Antibody substitutions against a helix-turn-helix regulator

The target was a helix-turn-helix transcriptional regulator from Spirosomataceae, or possibly one domain of it.

Target sequence: MTQLKLTRREQEVLRLIFKEMTTMQIAEELGIKVSTVETHRRNLFRKAGVRSSIGLVKEALRQGF

The binder was an antibody Fv with a heavy chain (HC) and a light chain (LC).

Starting design: VH: QVQLQQSGPRLVRPSQTLSLTCAISGDSVSSSGYAWNWIRQSPSRGLEWLGYTHLFGRWINDYAVSVKSRITVNPDTSRNQFTLQLNSVTPEDTALYYCARDGLSRYFDYWGQGTLVTVSS VL: QSALTQPASVSGSPGQSITISCTGTSSDIGDGNNVSWYQQHPDKAPKVLLYYVSKRASGVSSRFSGSKSGNTASLTISGLQAEDQADYHCSSLAGSDLLVFGGGTKLTVL

A model of the two together, with the target as the first chain:
């Protein structure tokens, strides 16, 4: 499994996913559009090779995040 | 109260490495919610973000495209500080250099006092 | 050359309102809300006024307000006071996480 190389915005989204925030809550917290958050989530899922937020959290923890 | 205290030389010769230090009090360089930035200011270019170091699981860096090939920003957890190294400087690198902290909202809430660095022969 | 365009100077009299513009591209400003504004007095570091276009930082007077239309963000200072005389900088988060600043605006209070 390839080491995650995250952009700063992807790191911020991942941190808020760890806090169990919804996409709408993340968008409000970061001051960006919901569609932008969805793009970052999709990139995180692709980079992590997962299909869910639970899968993302497990893979991020495995990689030391 | 968070404070950022800068130190480093004020005169650097062309082709040398510019090195500056920013010491942190009232917070930790290892704080996971914050990134530690270098920003410079000159009359011709105004404010210019250079790069940061940030701990989220691992140390992560990003740098402005204009300096990416020459810049390194490093944390020093034992001294609670972070550094700027800018290689191969020219007179175009003459500027007032600031360190600054930002968080999730991506604005700079604490700034160092500034260090005027002159690059000349 | 700065990535964001601001007027070089603006002026106003005490009690008036003034507006400072900050114009970029769709990727700089139009598509997102990561616009911040800083006030800088002579020989001092910048101090944040607004973030996310219109949210005031802690302790910042409600005389400072922000907005965005198209690719232009605006800072409005109402009830202008002598201490508002300073340089004002906008910033945005360009689409790739790169932070960019405007060229700065010198506000003179006459």
């Amino acid at each position: 499994m390839t080491q995650l190389k995250l952009t700063r915005r992807e790191q911020e989204v991942l941190r808020l996913i760890f806090k169990e925030m919804t996409t709408m809550q993340i968008a409000e917290e970061l001051g960006i559009k919901v569609s932008t958050v969805e793009t970052h989530r999709r990139n995180l899922f692709r980079k992590a090779g997962v299909r869910s937020s639970i899968g993302l959290v497990k893979e991020a923890l495995r990689q030391g995040f | 109260q968070v404070q950022l205290q800068q130190s480093g030389p004020r005169l650097v010769r062309p082709s040398q490495t510019l090195s500056l230090t920013c010491a942190i009090s009232g917070d930790s360089v290892s704080s996971s919610g914050y990134a530690w930035n270098w920003i410079r200011q000159s009359p011709s270019r105004g404010l210019e973000w250079l790069g940061y170091t940030h701990l989220f699981g691992r140390w992560i860096n990003d740098y402005a495209v204009s300096v990416k090939s020459r810049i390194t920003v490093n944390p020093d957890t034992s001294r609670n500080q972070f550094t700027l190294q800018l290689n191969s400087v020219t007179p175009e690198d003459t500027a007032l250099y600031y360190c600054a902290r930002d968080g999730l909202s991506r604005y700079f809430d604490y700034w160092g006092q500034g260090t005027l660095v002159t690059v000349s022969s | 050359q700065s990535a964001l365009t601001q007027p070089a100077s603006v002026s106003g009299s005490p009690g008036q309102s003034i507006t400072i513009s900050c114009t970029g591209t769709s990727s700089d400003i139009g598509d997102g809300n990561n616009v911040s504004w800083y006030q800088q007095h002579p020989d001092k570091a910048p101090k944040v006024l607004l973030y996310y276009v219109s949210k005031r930082a802690s302790g910042v007077s409600s005389r400072f307000s922000g907005s965005k239309s198209g690719n232009t963000a605006s800072l409005t200072i109402s009830g202008l006071q002598a201490e508002d005389q300073a340089d004002y900088h906008c910033s945005s988060l360009a689409g790739s996480d790169l932070l960019v600043f405007g060229g700065g605006t010198k506000l003179t209070v006459l």

The site included a helix bearing Arg8, Arg9, Gln11, Glu12, Leu14, Arg15 and Phe18, the stretch from Glu29 to Ile32, and residues near both termini. Numbering is sequential along each chain, and residues without an HC or LC label belong to the target.

All structures and binding changes were computed, not measured in a laboratory. Each variant was made from the best design so far, called the parent, and its substitutions were carried forward only if it ranked higher.

1. When HC isoleucine 60 to valine and LC aspartate 97 to glutamine were introduced, predicted binding weakened. One trimmed a hydrophobic side chain in CDR-H2, and the other removed a charge from CDR-L3. Neither design could be placed reliably on the target, so contacts offered no explanation.

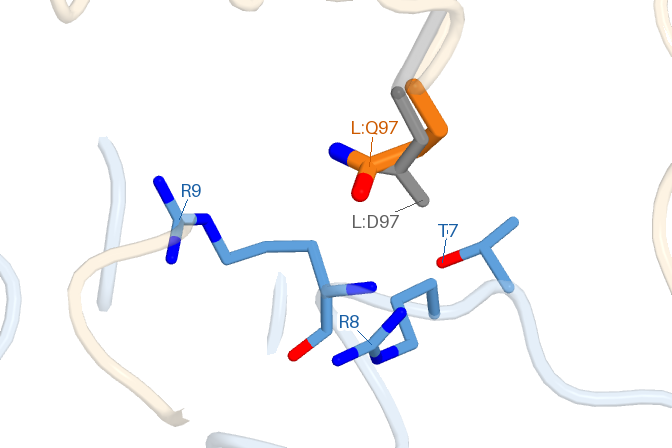
LC aspartate 97 to glutamine with Thr7, Arg8 and Arg9, showing the old side chain in gray, the new in orange and target residues in blue. Each close-up shows one of several predicted models, with close polar atoms joined by dashes; the text goes by what most predictions agree on, which may be fewer bonds.

2. Setting HC arginine 58 to isoleucine, HC leucine 104 to histidine and LC tyrosine 52 to asparagine against the parent gave the predicted advantage to the parent. CDR-H2 lost a charge, CDR-H3 became more polar and CDR-L2 lost an aromatic ring. The binding geometry remained uncertain.

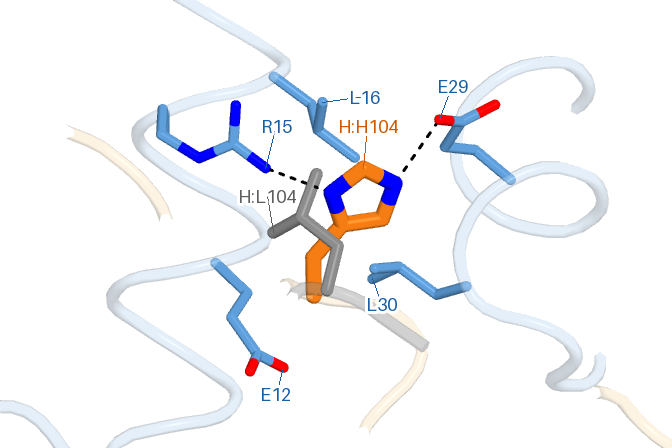
HC leucine 104 to histidine, with Glu12, Arg15, Glu29 and Leu30.

3. Versus the parent, the HC alanine 35 to valine variant was predicted to bind more strongly, and it was carried forward. The complex now had a well-defined arrangement, with this CDR-H1 valine resting against Arg8. Its extra methyl groups probably supplied nonpolar surface for the arginine's long side chain.

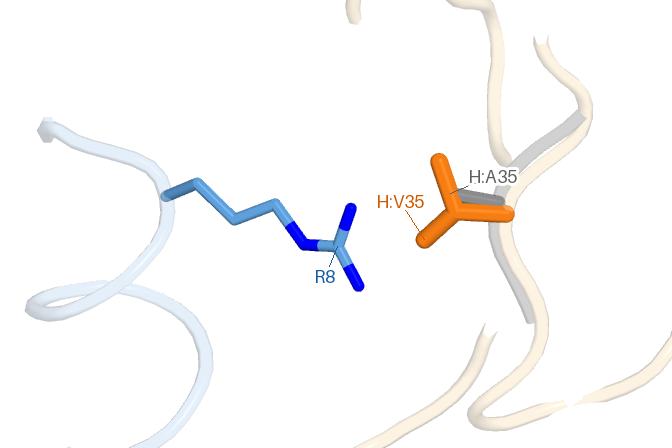
HC alanine 35 to valine, beside Arg8.

4. Following HC valine 35 to leucine and LC asparagine 34 to arginine, the antibody was predicted to bind far more weakly, with no dependable geometry. The valine had lain against Arg8, while the asparagine had grazed Arg9 and Leu30 through Ile32. Leucine may have fitted poorly, or Arg9 may have repelled the new arginine.

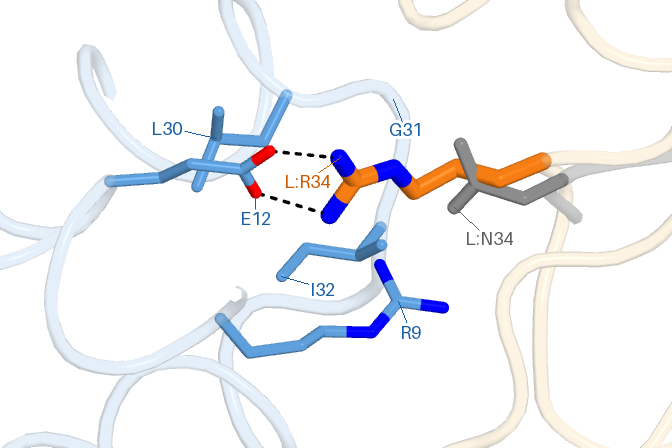
LC asparagine 34 to arginine, with Arg9, Glu12 and Leu30 through Ile32.

5. For the variant combining HC histidine 54 to arginine, HC arginine 106 to glycine and LC asparagine 33 to aspartate, predicted binding deteriorated. HC Arg54 kept the histidine's hydrogen bond to Gln11 and paired with Glu12, but brought positive charge close to Arg8 and Arg15. HC Gly106 gave up a salt bridge to Glu12 while withdrawing charge from beside Arg8 and Arg9. LC Asp33 gained contacts with Ile32 and the Lys33 backbone. Repulsion at HC Arg54 was one possible cause of the net loss.

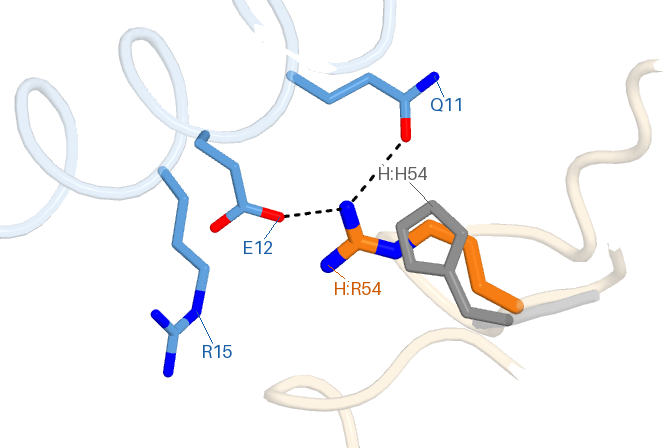
HC histidine 54 to arginine, with Gln11, Glu12 and Arg15.

6. Computed binding after HC leucine 104 to tryptophan, LC asparagine 33 to glutamine and LC aspartate 97 to tyrosine was far worse than the parent's, and the placement became unreliable. The leucine had nestled against Glu12 and Leu30, and the aspartate had hydrogen-bonded to the backbone of Arg8 and Arg9. Large rings may have crowded either spot. The asparagine had only brushed Gly31.

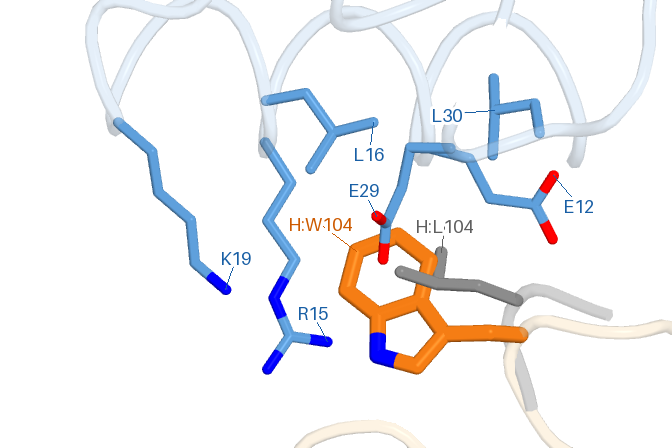
HC leucine 104 to tryptophan, with Glu12, Arg15, Glu29 and Leu30.

7. When HC serine 32 to aspartate, HC tyrosine 52 to phenylalanine and HC arginine 58 to phenylalanine were introduced, modelled binding weakened. HC Asp32 turned a hydrogen bond with Arg15 into a salt bridge, and HC Phe52 stayed against Arg8. HC Phe58 still touched Gln3 and Phe65 but lacked the arginine's hydrogen bond to the Gln63 backbone, a loss that may have contributed.

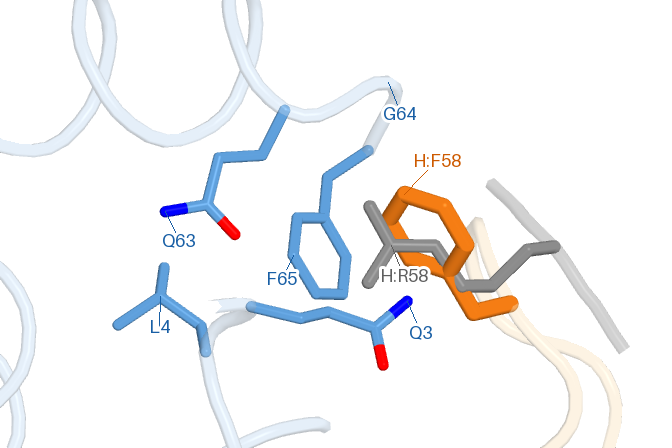
HC arginine 58 to phenylalanine, with Gln3, Gln63 and Phe65.

8. Comparing HC valine 35 to threonine plus HC aspartate 102 to glutamate with the parent, the prediction favored the parent. Both original residues had engaged Arg8, by packing and by a salt bridge respectively. A hydroxyl and a longer acid may have disturbed that fit, although the variant's structure was too uncertain to tell.

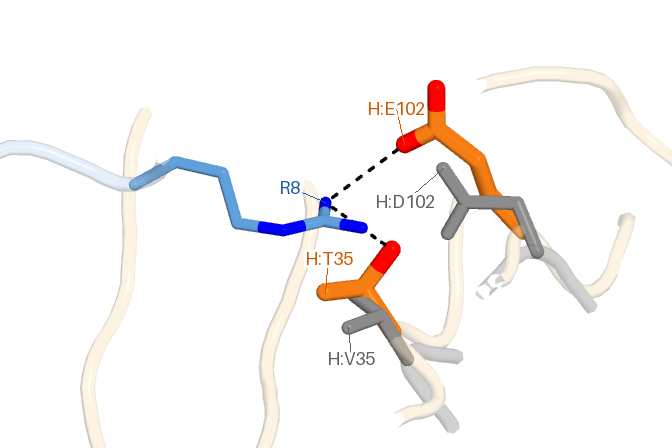
HC valine 35 to threonine and HC aspartate 102 to glutamate, with Arg8.

9. Versus the parent, the HC aspartate 102 to asparagine variant was predicted to be a far weaker binder, without a trustworthy position on the target. Asparagine has nearly the shape of aspartate but no charge, so this single substitution suggested that the salt bridge from CDR-H3 to Arg8 was an anchor.

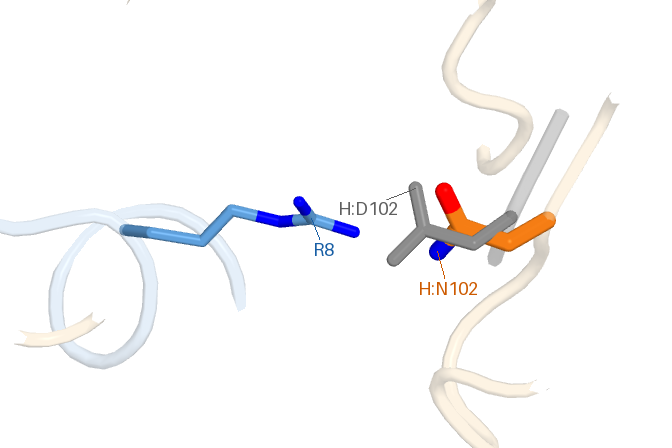
HC aspartate 102 to asparagine, beside Arg8.

10. Following HC glycine 33 to glutamate and LC asparagine 34 to valine, the antibody was expected to bind more strongly, and both were kept. The glutamate lay against Arg15, which glycine had scarcely reached, while the valine retained light contacts with Arg9 and Leu30 through Ile32. Arg15 also gained contacts with the HC Ser32 backbone and HC Leu104, and HC Phe56 reached Phe18, though HC His54 lost its bond to Gln11. Fuller coverage of the helix may have helped.

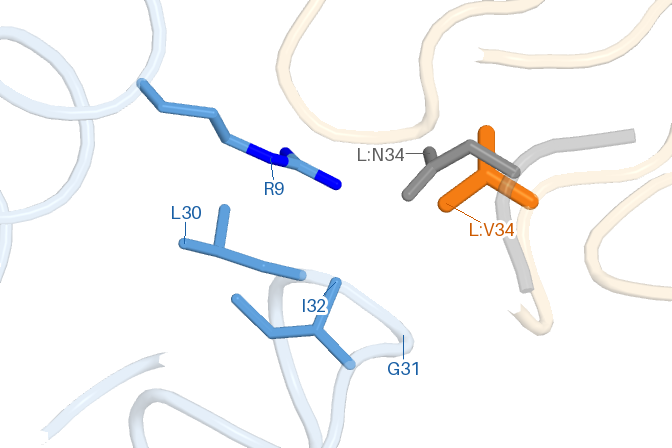
LC asparagine 34 to valine, with Arg9, Leu30, Gly31 and Ile32.

11. For the HC aspartate 102 to glutamate variant, predicted binding declined. The salt bridge to Arg8 survived, but the neighboring HC Gly103 backbone lost its hydrogen bond to that arginine, and packing against Arg15 and Phe18 diminished. Charge was apparently not enough: the extra methylene probably shifted the fit.

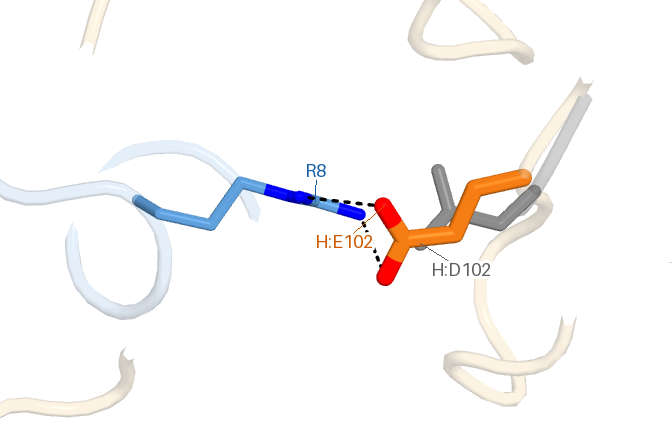
HC aspartate 102 to glutamate, beside Arg8.

12. Modelled binding after HC phenylalanine 56 to tyrosine, HC arginine 106 to asparagine and LC tyrosine 52 to phenylalanine was far worse than the parent's, and no reliable complex emerged. HC Phe56 had occupied a patch including Leu14, Phe18 and Phe65, where a hydroxyl could be costly to bury. HC Arg106 had paired with Glu12, and LC Tyr52 had hydrogen-bonded to the backbone of Glu29 and Leu30, which a phenylalanine side chain cannot do. Any of the three could have contributed.

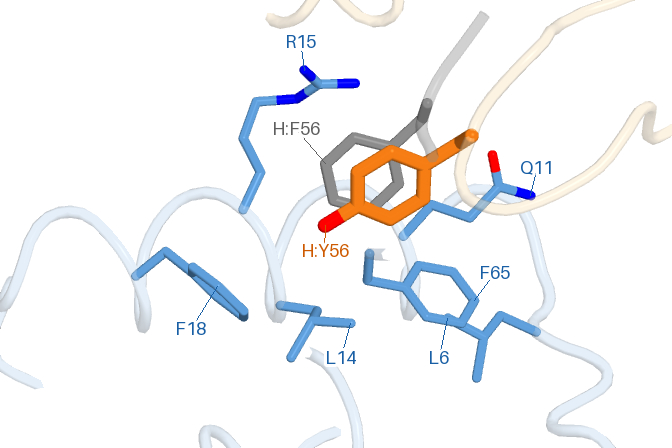
HC phenylalanine 56 to tyrosine, with Leu6, Leu14, Phe18 and Phe65.

13. When HC tyrosine 52 to aspartate and HC glycine 103 to serine were introduced, predicted binding fell sharply. Arg8 gained a salt bridge to the aspartate but lost the tyrosine's packing and the glycine's backbone hydrogen bond. Another charge seemed a poor replacement for that close enclosure.

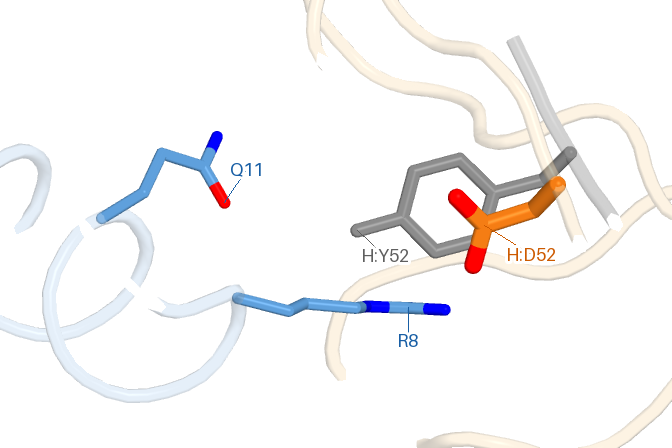
HC tyrosine 52 to aspartate, with Arg8 and Gln11.

14. Weighing HC glutamate 33 to aspartate, HC arginine 106 to tyrosine and LC leucine 93 to arginine against the parent gave the parent a large predicted advantage. The glutamate had touched Arg15, the arginine had paired with Glu12, and the leucine had skimmed Arg9. New positive charge near Arg9 was a plausible liability, but the variant's contacts could not be established.

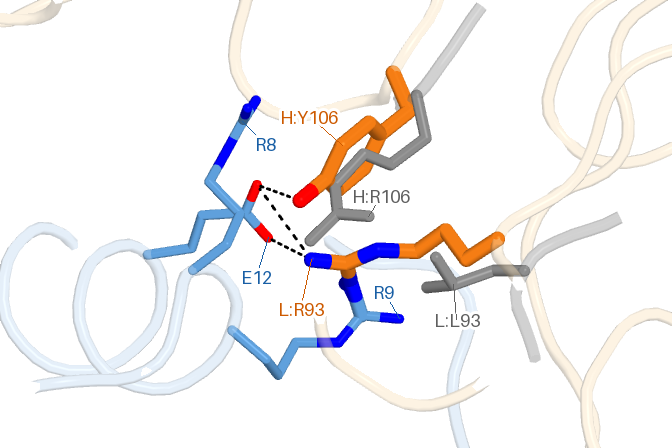
HC arginine 106 to tyrosine and LC leucine 93 to arginine, with Arg8, Arg9 and Glu12.

15. Versus the parent, the variant with HC glutamate 33 to aspartate and HC arginine 58 to serine was predicted to be the weaker binder. The aspartate formed a salt bridge with Arg15, but serine held none of the arginine's contacts with Gln3, Gln63 and Phe65. HC Phe56 also parted from Phe18, and HC Ile60 from Gln11, suggesting that CDR-H2 had loosened.

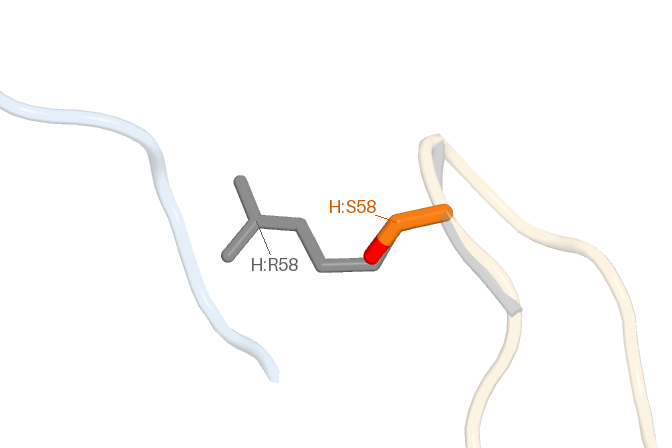
HC arginine 58 to serine, with the old binder laid onto the new pose and no target residue near enough to draw.

16. Following HC glutamate 33 to tyrosine, HC valine 35 to tryptophan and LC aspartate 31 to serine, predicted binding strengthened, and this variant became the parent. The tryptophan extended valine's packing from Arg8 to Glu12 and hydrogen-bonded to Gln11, as HC Tyr52 now did too. HC Tyr33 and LC Ser31 only grazed Lys19 and Lys33 respectively. The broad indole ring was thus the likeliest contributor, though it was not tested alone.

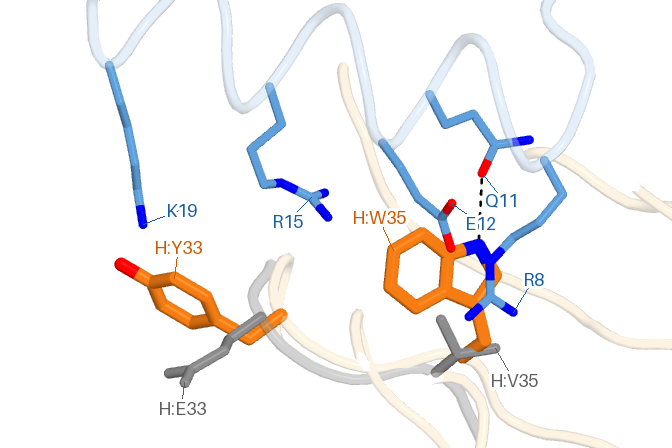
HC valine 35 to tryptophan and HC glutamate 33 to tyrosine, with Arg8, Gln11, Glu12, Arg15 and Lys19.

17. For the variant with LC serine 31 to glutamine and LC aspartate 97 to glutamine, computed binding deteriorated. LC Gln31 remained peripheral, near Lys33. LC Gln97 still lay against Arg9 but lost the hydrogen bond to its backbone, for which a short carboxylate was probably the better acceptor.

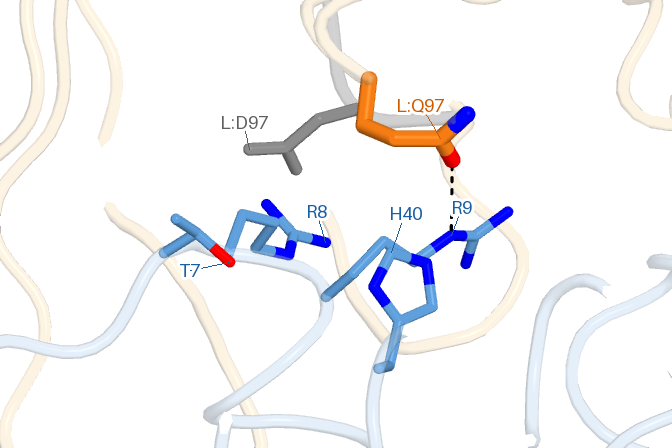
LC aspartate 97 to glutamine, with Thr7, Arg8, Arg9 and His40.

18. Predicted binding after HC tyrosine 33 to glutamate and HC arginine 106 to glycine was better than the parent's, and both were kept. The glutamate only brushed Arg15. Glycine gave up the Glu12 salt bridge but removed positive charge from beside Arg8 and Arg9, while HC Ser105 gained hydrogen bonds to Arg9 and Glu12 and HC Leu104 reached Glu29. Less repulsion and bulk may have let CDR-H3 settle. In variant 5, the accompanying substitutions or the different parent may have masked such a benefit.

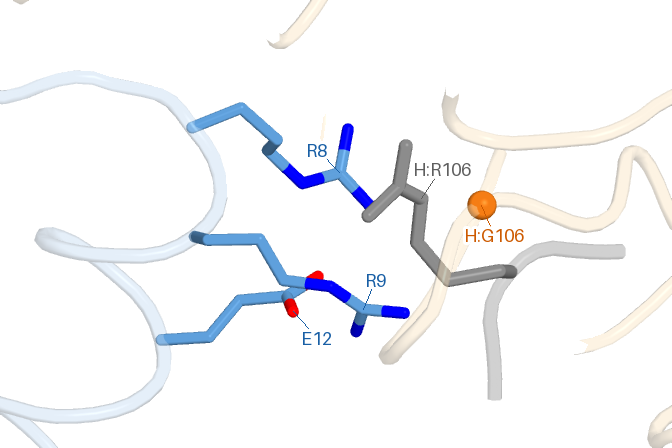
HC arginine 106 to glycine, with Arg8, Arg9 and Glu12.

Variant 18 was the best overall, ranking far above the start with a confidently predicted interface. It differed from the start by HC Glu33, HC Trp35, HC Gly106, LC Ser31 and LC Val34.

Final design: VH: QVQLQQSGPRLVRPSQTLSLTCAISGDSVSSSEYWWNWIRQSPSRGLEWLGYTHLFGRWINDYAVSVKSRITVNPDTSRNQFTLQLNSVTPEDTALYYCARDGLSGYFDYWGQGTLVTVSS VL: QSALTQPASVSGSPGQSITISCTGTSSDIGSGNVVSWYQQHPDKAPKVLLYYVSKRASGVSSRFSGSKSGNTASLTISGLQAEDQADYHCSSLAGSDLLVFGGGTKLTVL

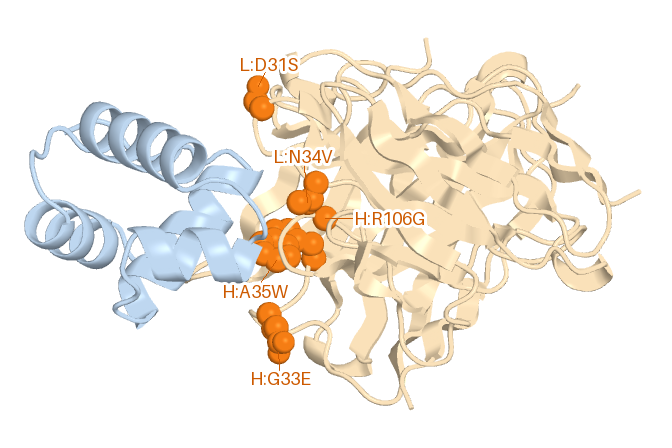
The final complex, with the target pale blue, the binder pale orange and side chains that differ from the start as orange spheres.

Against this target, the predictions favored enclosing Arg8 with a short acid at HC 102, glycine at HC 103, and the rings of HC Trp35 and HC Tyr52, both of which also hydrogen-bonded to Gln11. Around that core, the preferred design placed nonpolar HC Phe56 on the hydrophobic patch and HC Leu104 against Leu30. Small polar HC Ser32 and HC Ser105 bonded to Arg15 and Arg9 respectively, while HC Arg58, LC Tyr52 and LC Asp97 bonded to target backbone.

The predictions disfavored neutralizing or lengthening HC Asp102. Less certainly, because substitutions came in groups, they disfavored positive charge beside the target's arginines, a hydroxyl on the hydrophobic patch, and giving up close packing or backbone hydrogen bonds for extra salt bridges.